# Mutations at the interface of a nanobody and a DUF6504 domain-containing protein

The starting design is a 122-residue nanobody: EVQLVESGGRLVRTGGSLRLSCAASGFTFSLDAMGWFRQAPGKEREVVAAIVLVQGTTWHADSVKGRFTISRDNAKNTVYLQMNSLKPEDTAVYYCAALGVLGRTGEIIEYWGQGTQVTVSS

Its target is a DUF6504 domain-containing protein, or possibly one domain of it: MDTMHREEVATVWTTSSGAPERFIWHRRRFIVCARPIPWMSRVRWWKDNTDLVGTKNALMVERPMWQVQAKALDDGEMLIFDLAVGAGPQWSIRVVSD

Predicted complex (target, then binder):
Amino acid sequence: MDTMHREEVATVWTTSSGAPERFIWHRRRFIVCARPIPWMSRVRWWKDNTDLVGTKNALMVERPMWQVQAKALDDGEMLIFDLAVGAGPQWSIRVVSD
Amino acid sequence: EVQLVESGGRLVRTGGSLRLSCAASGFTFSLDAMGWFRQAPGKEREVVAAIVLVQGTTWHADSVKGRFTISRDNAKNTVYLQMNSLKPEDTAVYYCAALGVLGRTGEIIEYWGQGTQVTVSS
Repeated sequence: MDTMHREEVATVWTTSSGAPERFIWHRRRFIVCARPIPWMSRVRWWKDNTDLVGTKNALMVERPMWQVQAKALDDGEMLIFDLAVGAGPQWSIRVVSD
Repeated sequence: EVQLVESGGRLVRTGGSLRLSCAASGFTFSLDAMGWFRQAPGKEREVVAAIVLVQGTTWHADSVKGRFTISRDNAKNTVYLQMNSLKPEDTAVYYCAALGVLGRTGEIIEYWGQGTQVTVSS
């Protein structure tokens, strides 16, 4: 299964502290039903820190993440998701698979 | 269809100013960072500036610090490069790039624009 098809977008509503509270994914409404777990994903952008004159540093991209357990309002299905905090209400979402 | 569209490149005199824009469209997921790279004739492509879209953290190459500033439009996936005190050595094709980070392990996907020419005359 191509993992690219699992990286999608959800519309997320948050608590006042910024934690995800509920979201829409695949036209289905989900409610976060356990305390969400925050973590930070960190990646280095450009490939090499080559020894160019005056150029050696990479941007460390820090991605605030939430792991959530959520229940679908239509059928009660329980799923675990990773959510990446977005600049607006559209956050990247991935179902956590075994 | 994922697209990055640069605009604003043109001929300017030494000491002049120019603002580049890059609009990102067609993404089905949030981008994590955007930036500007440049390539002068006969040289390797180099990073100029970058910004982390959620946190707003910026990075600038030493060769452009104090002269170039990256910024973003918070409501859109659009970034700008304000270029002041331009020098002939800033002549290059400027490329917009965007980074998406996938999954827990941090697999990255890079997207690139077609580039916009900046020429700085003496």

All structures and outcomes here are computed, and none comes from an assay. Numbering runs sequentially along each chain.

The binder surrounds target Trp45 with Ala33, Phe37, Ala50, Ala97 and Leu99. In CDR1, Asp32 forms a salt bridge with target Arg63. CDR2 lies against target Leu59, Val61 and Pro64, while CDR3 reaches across to target Glu7 and Asp82.

## 1. Val52Ser + Leu99Ile

The Val52Ser + Leu99Ile form is predicted to perform worse than the starting design. Binder Val52 and Leu99 both touch target Val61, and Leu99 also meets target Trp45. The variant cannot be placed reliably, so a poorer hydrophobic fit is only an inference.

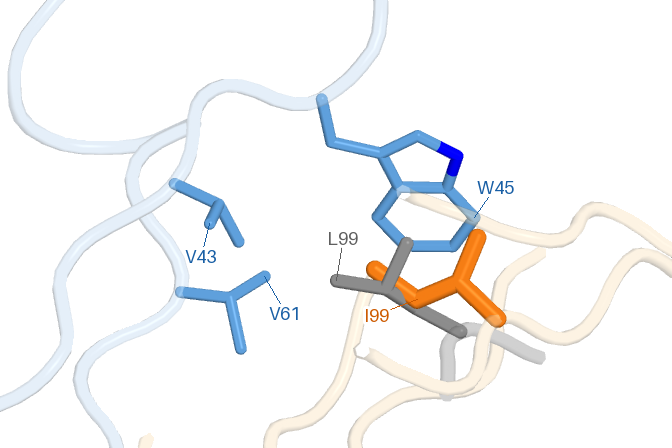
Leu99Ile beside target Val43, Trp45 and Val61, with the old side chain gray, the new one orange and target residues blue. Only one of the repeated predictions is pictured each time, with dashes for its possible hydrogen bonds; the text counts only contacts that most of the models share.

## 2. Val54Thr + Leu102Asn

With Val54Thr + Leu102Asn, modelled binding is looser than in the starting design. Binder Val54 rests on target Pro64, Val85 and Gly86, and binder Leu102 on target Glu7. Both replacements add polarity at similar size, which may make burial costlier, but no dependable pose supports this reading.

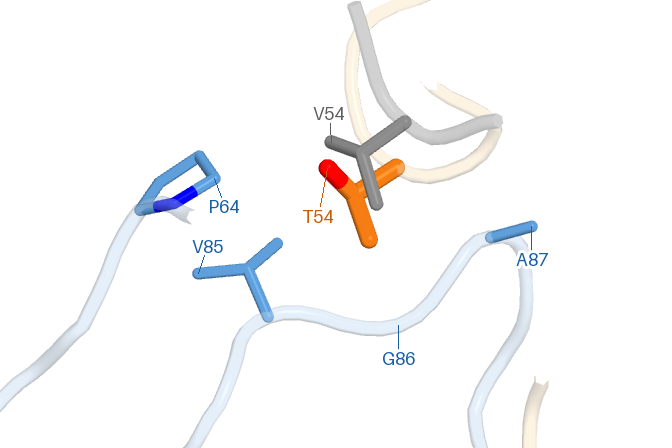
Val54Thr near target Pro64, Val85 and Gly86.

## 3. Gly103Gln

With Gly103Gln, the binder is predicted to bind far better, and this becomes the best design so far. Glycine hardly reaches the target. Glutamine lies against target Ser92, Ile93 and Arg94, hydrogen-bonds to the backbone of target Asp82, and bonds through its own backbone to target Glu7. Filling this vacant space apparently outweighs a lost backbone bond between binder Val101 and target Arg63.

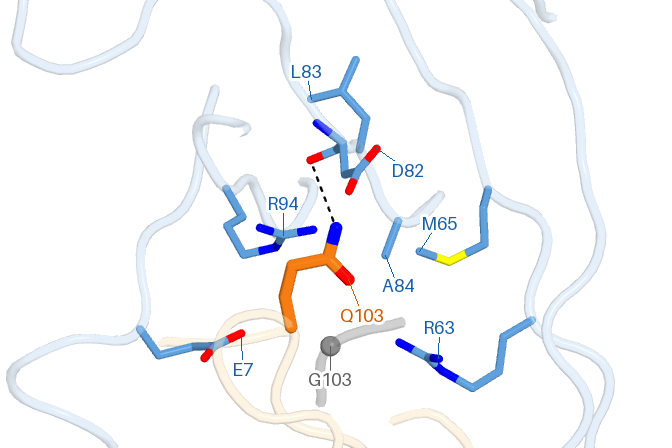
Gly103Gln among target Glu7, Asp82 and Arg94.

## 4. Ala97Tyr

The binder with Ala97Tyr is expected to bind far less avidly than the best design so far. Ala97, at the base of CDR3, sits directly against target Trp45. The variant finds no convincing pose, probably because a phenol ring cannot fit where a methyl group does.

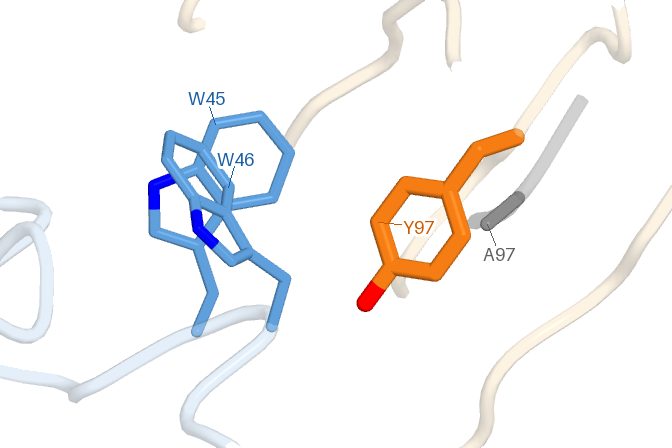
Ala97Tyr beside target Trp45 and Trp46.

## 5. Ala98Phe + Gln103Ser

For Ala98Phe + Gln103Ser, the computed verdict is an impaired binder. Binder position 98 only grazes target Trp45 with either residue. Ser103 hydrogen-bonds to target Glu7 and Arg94 but gives up glutamine's packing along target Ser92 to Arg94. That loss is the likelier cause, although the mutations are not tested separately.

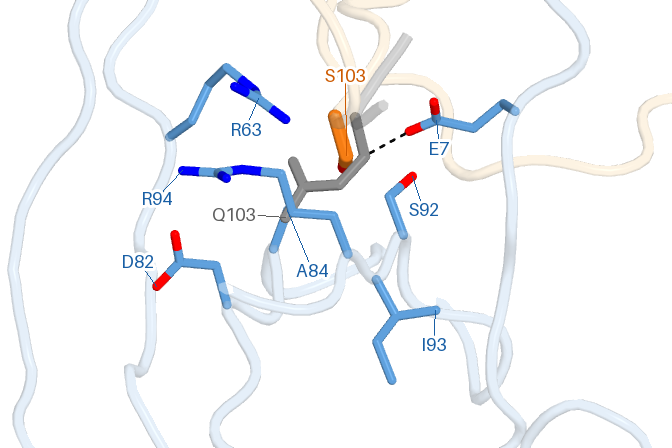
Gln103Ser with target Glu7, Ser92, Ile93 and Arg94.

## 6. Val52Ile + Leu99Tyr

Val52Ile + Leu99Tyr is expected to weaken the complex greatly. Both mutations enlarge binder side chains that already touch target Val61, with position 99 also abutting target Trp45. Crowding is plausible, though the new contacts cannot be assigned with confidence.

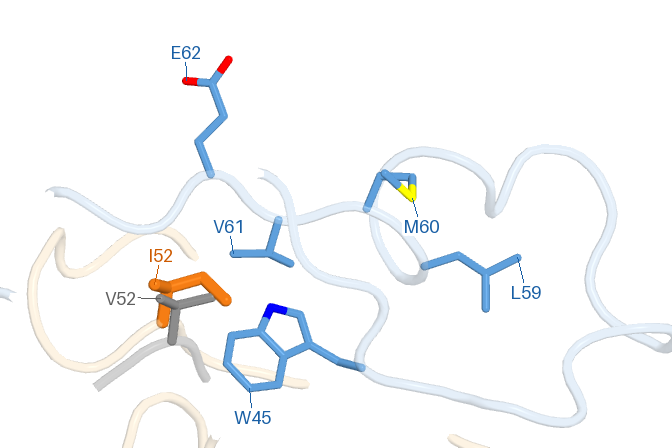
Val52Ile near target Leu59, Val61 and Glu62.

## 7. Leu102His + Gln103Phe

The Leu102His + Gln103Phe form is predicted to perform worse than the best design so far. Binder His102 adds contact with target Met4 and a hydrogen bond to target Glu7. Binder Phe103 packs broadly, reaching target Met65 and Ala84, but loses both of glutamine's hydrogen bonds. The ring may be too bulky for the loop to seat well.

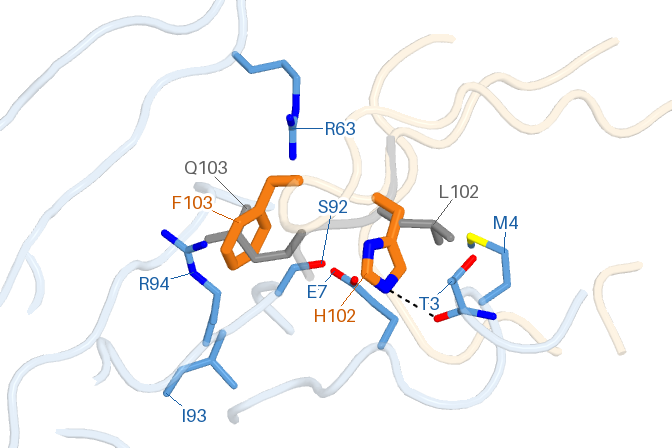
Leu102His + Gln103Phe among target Met4, Glu7, Ile93 and Arg94.

## 8. Leu53Lys + Ala97Leu

With Leu53Lys + Ala97Leu, modelled binding is far looser, and no reliable pose emerges. Binder Leu53 only brushes target Ala87, whereas Ala97 lies against target Trp45. Given step 4, bulk at position 97 is the main suspect, though the new charge could contribute.

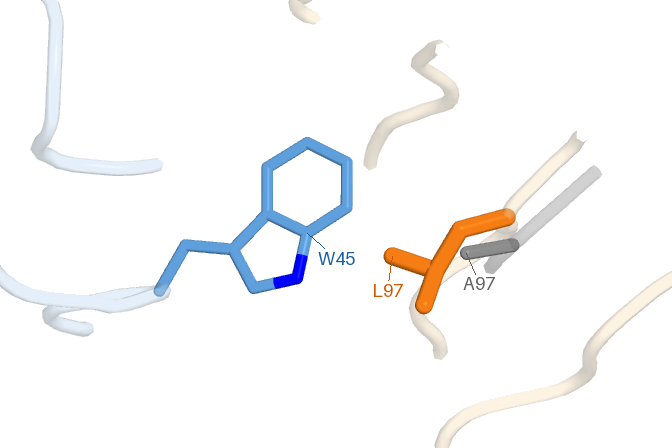
Ala97Leu beside target Trp45.

## 9. Val52Asn + Gln55Leu

With Val52Asn + Gln55Leu, the binder is predicted to bind better, and both mutations are carried forward. In CDR2, Asn52 trades valine's packing on target Leu59 and Val61 for a hydrogen bond to the backbone of target Glu62. Binder Leu55 retains contact with target Pro64 and adds Glu62. An amide suits an exposed strand backbone, and leucine suits a nonpolar proline ring, so either or both may supply the gain.

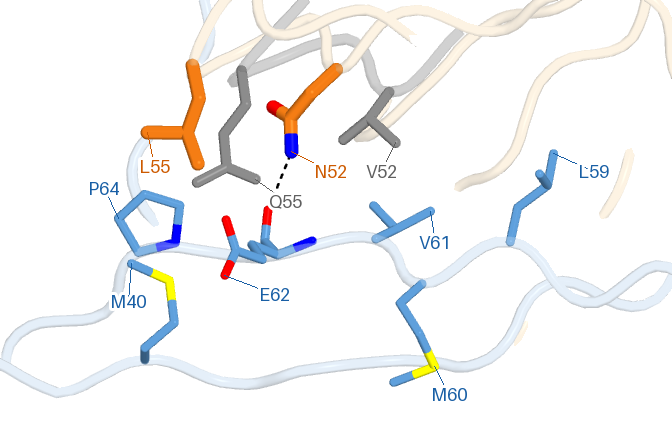
Val52Asn + Gln55Leu along target Val61, Glu62 and Pro64.

## 10. Leu53Gly + Arg104Lys

The binder with Leu53Gly + Arg104Lys is expected to bind about as avidly as the best design so far, and neither mutation is kept. Binder position 53 remains marginal to the interface, while Lys104 lacks arginine's backbone bond to target Glu7. Neither original side chain appears essential.

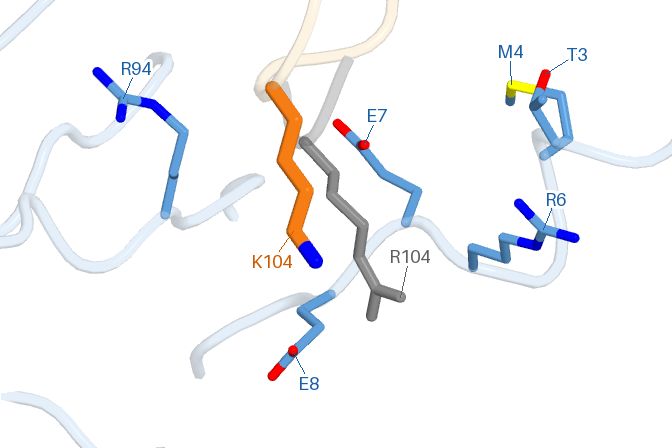
Arg104Lys near target Glu7, Glu8 and Arg94.

## 11. Trp59Tyr + Leu99Pro

For Trp59Tyr + Leu99Pro, the computed verdict is a severely impaired binder, with no trustworthy pose. Beforehand, binder Trp59 touches target Leu59, and binder Leu99 spans target Trp45 and Val61. Proline removes a backbone hydrogen-bond donor and restricts the chain, so it may distort CDR3 as well as sacrifice packing.

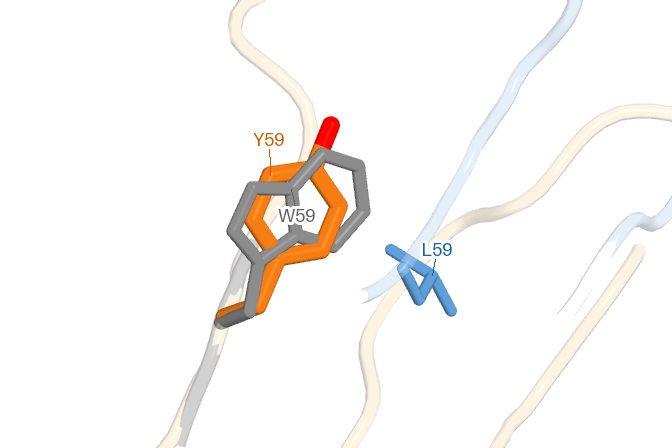
Trp59Tyr beside target Leu59, with the variant laid onto the earlier design's pose.

## 12. Asp32Tyr + Leu99Trp

Asp32Tyr + Leu99Trp is expected to weaken the complex greatly. The new rings hydrogen-bond to the target backbone at Arg44 and Trp45, but the salt bridge to target Arg63 disappears. The pose also shifts, moving binder Phe37 from target Trp45 to Trp46. The added bonds seem poor compensation for the lost charge pair and altered seating.

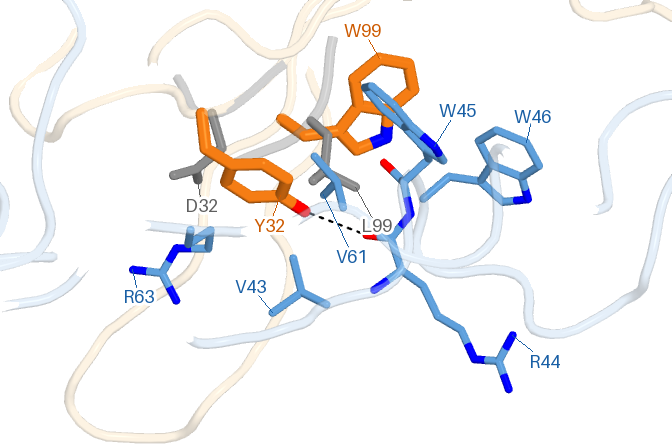
Asp32Tyr + Leu99Trp among target Arg44, Trp45, Trp46 and Arg63.

## 13. Asp32Trp

The Asp32Trp form is predicted to perform far worse than the best design so far. Tryptophan covers target Val43, Val61 and Arg63 but cannot form the salt bridge, and binder Ser30 and Gln103 each lose a hydrogen bond. This single mutation isolates position 32 and suggests that a small, acidic residue serves better there than a large surface.

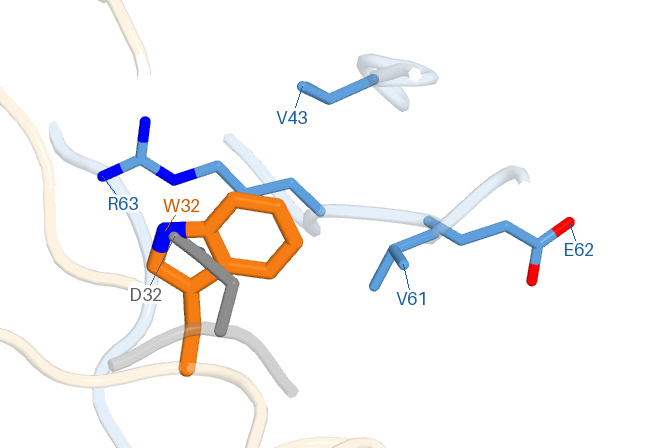
Asp32Trp with target Val43, Val61 and Arg63.

## 14. Leu55His

With Leu55His, modelled binding is far looser. Histidine touches target Glu62 and Pro64 just as leucine does, and binder Val101 even regains its backbone bond to target Arg63. The contacts do not explain the drop; a preference for an aliphatic side chain is one possibility.

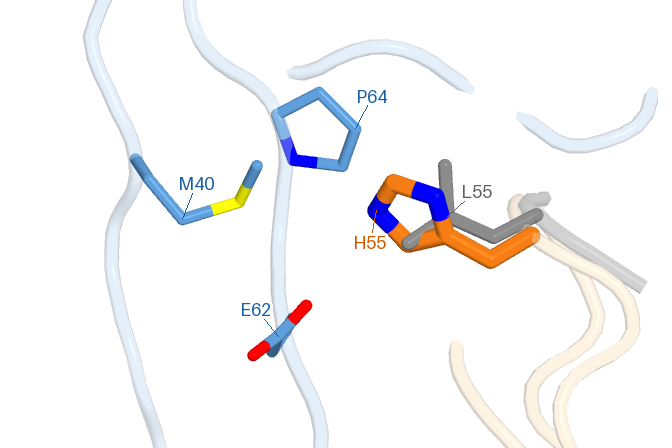
Leu55His beside target Met40, Glu62 and Pro64.

## 15. Met34Val + Val54Tyr

With Met34Val + Val54Tyr, the binder is predicted to bind far worse. Binder Tyr54 loses valine's contact with target Gly86, and its neighbour Leu55 leaves target Pro64, as though the ring pushes CDR2 away. Binder position 34 scarcely meets the target in either form, but could act through the nanobody's core.

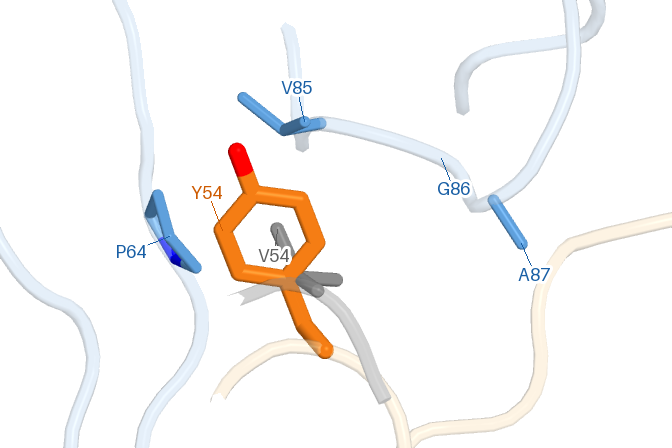
Val54Tyr near target Pro64, Val85 and Gly86.

## 16. Val101Ile

The binder with Val101Ile is expected to bind about as avidly as the best design so far, so valine stays. Isoleucine preserves the packing against target Val43 and Arg63 and adds a backbone bond to the latter, while binder Asp32 loses its packing on that arginine. These changes may cancel.

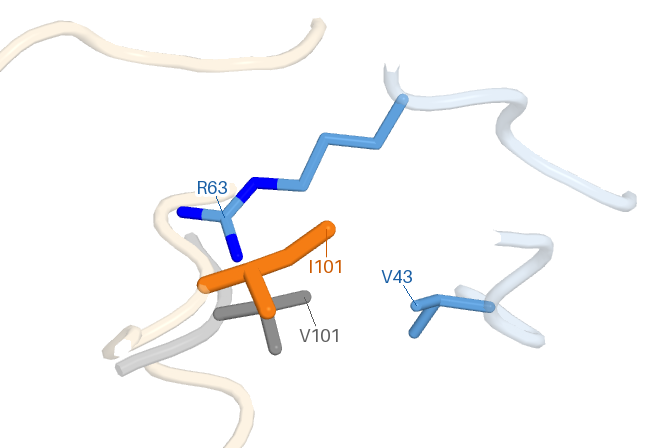
Val101Ile beside target Val43 and Arg63.

## 17. Trp59Met + Gln103Leu

For Trp59Met + Gln103Leu, the computed verdict is an improved binder, and both mutations are kept. Binder Leu103 gives up glutamine's bond to target Asp82 but packs against target Asp82, Leu83 and Ser92 to Arg94, with backbone bonds to target Glu7 and Arg94. It thus combines packing with backbone bonding, whereas serine and phenylalanine each offer only one. Binder position 59 exchanges target Leu59 for Ala58 and may share the credit.

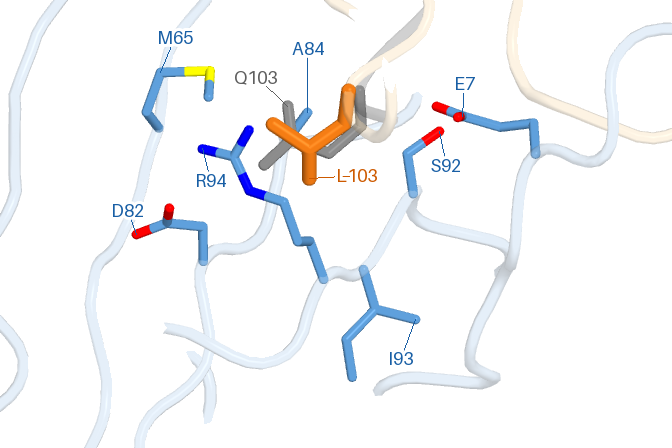
Gln103Leu among target Glu7, Asp82, Ile93 and Arg94.

## 18. Ile108Arg

Ile108Arg is expected to leave the strength of the complex about unchanged and is not adopted. Arginine keeps the contact with target Val43, reaches target Trp45 and hydrogen-bonds to the target backbone at Arg44 and Trp45. The cost of ordering and desolvating a long, charged side chain may offset these gains.

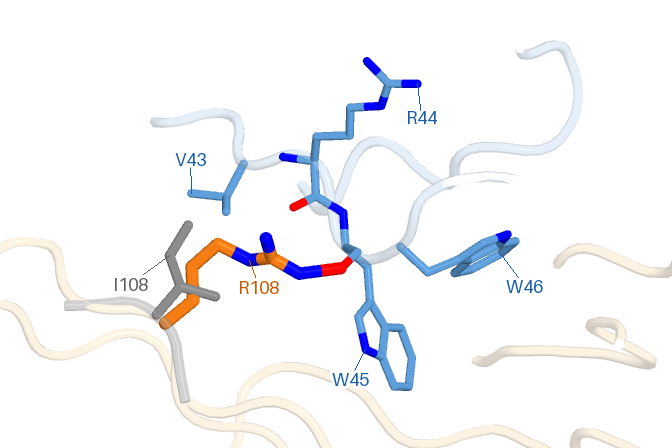
Ile108Arg along target Val43, Arg44 and Trp45.

## The resulting design

The best design overall comes from step 17 and is predicted to bind far better than the start, with a confidently modelled interface. It carries Val52Asn + Gln55Leu + Trp59Met + Gly103Leu: EVQLVESGGRLVRTGGSLRLSCAASGFTFSLDAMGWFRQAPGKEREVVAAINLVLGTTMHADSVKGRFTISRDNAKNTVYLQMNSLKPEDTAVYYCAALGVLLRTGEIIEYWGQGTQVTVSS

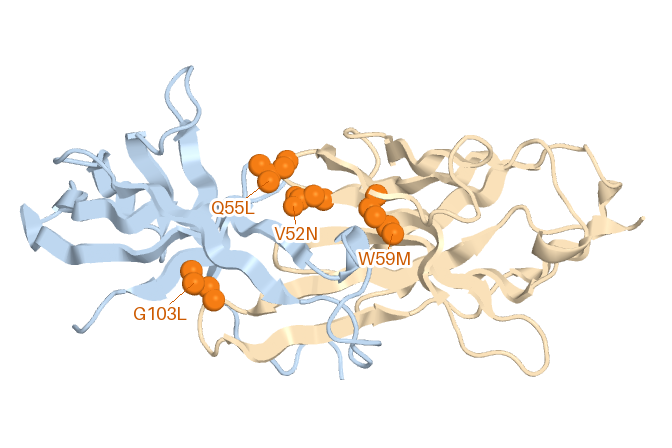
The final complex, with the target pale blue, the binder pale orange and side chains that differ from the start as orange spheres.

## What this target wants from a binder

The predictions favor a close nonpolar fit around target Trp45 and Val61, supplied by binder Ala33, Phe37, Ala97 and Leu99, and an acidic binder Asp32 opposite target Arg63. At binder position 103, they favor a medium-sized side chain, leucine or glutamine, that packs along target Ser92 to Arg94 while the backbone bonds to target Glu7. In CDR2, the preferred combination has Asn52 bonding to the target backbone, aliphatic Val54 and Leu55 around target Pro64, and Met59 against target Ala58.

Binder positions 53, 101, 104 and 108 appear to allow some variation. The predictions disfavor bulk at 97, aromatic residues at 32, histidine at 55 and glycine at 103. Replacing Val54 or Leu99, or placing serine or phenylalanine at 103, also looks unfavorable, although that evidence comes only from paired mutations.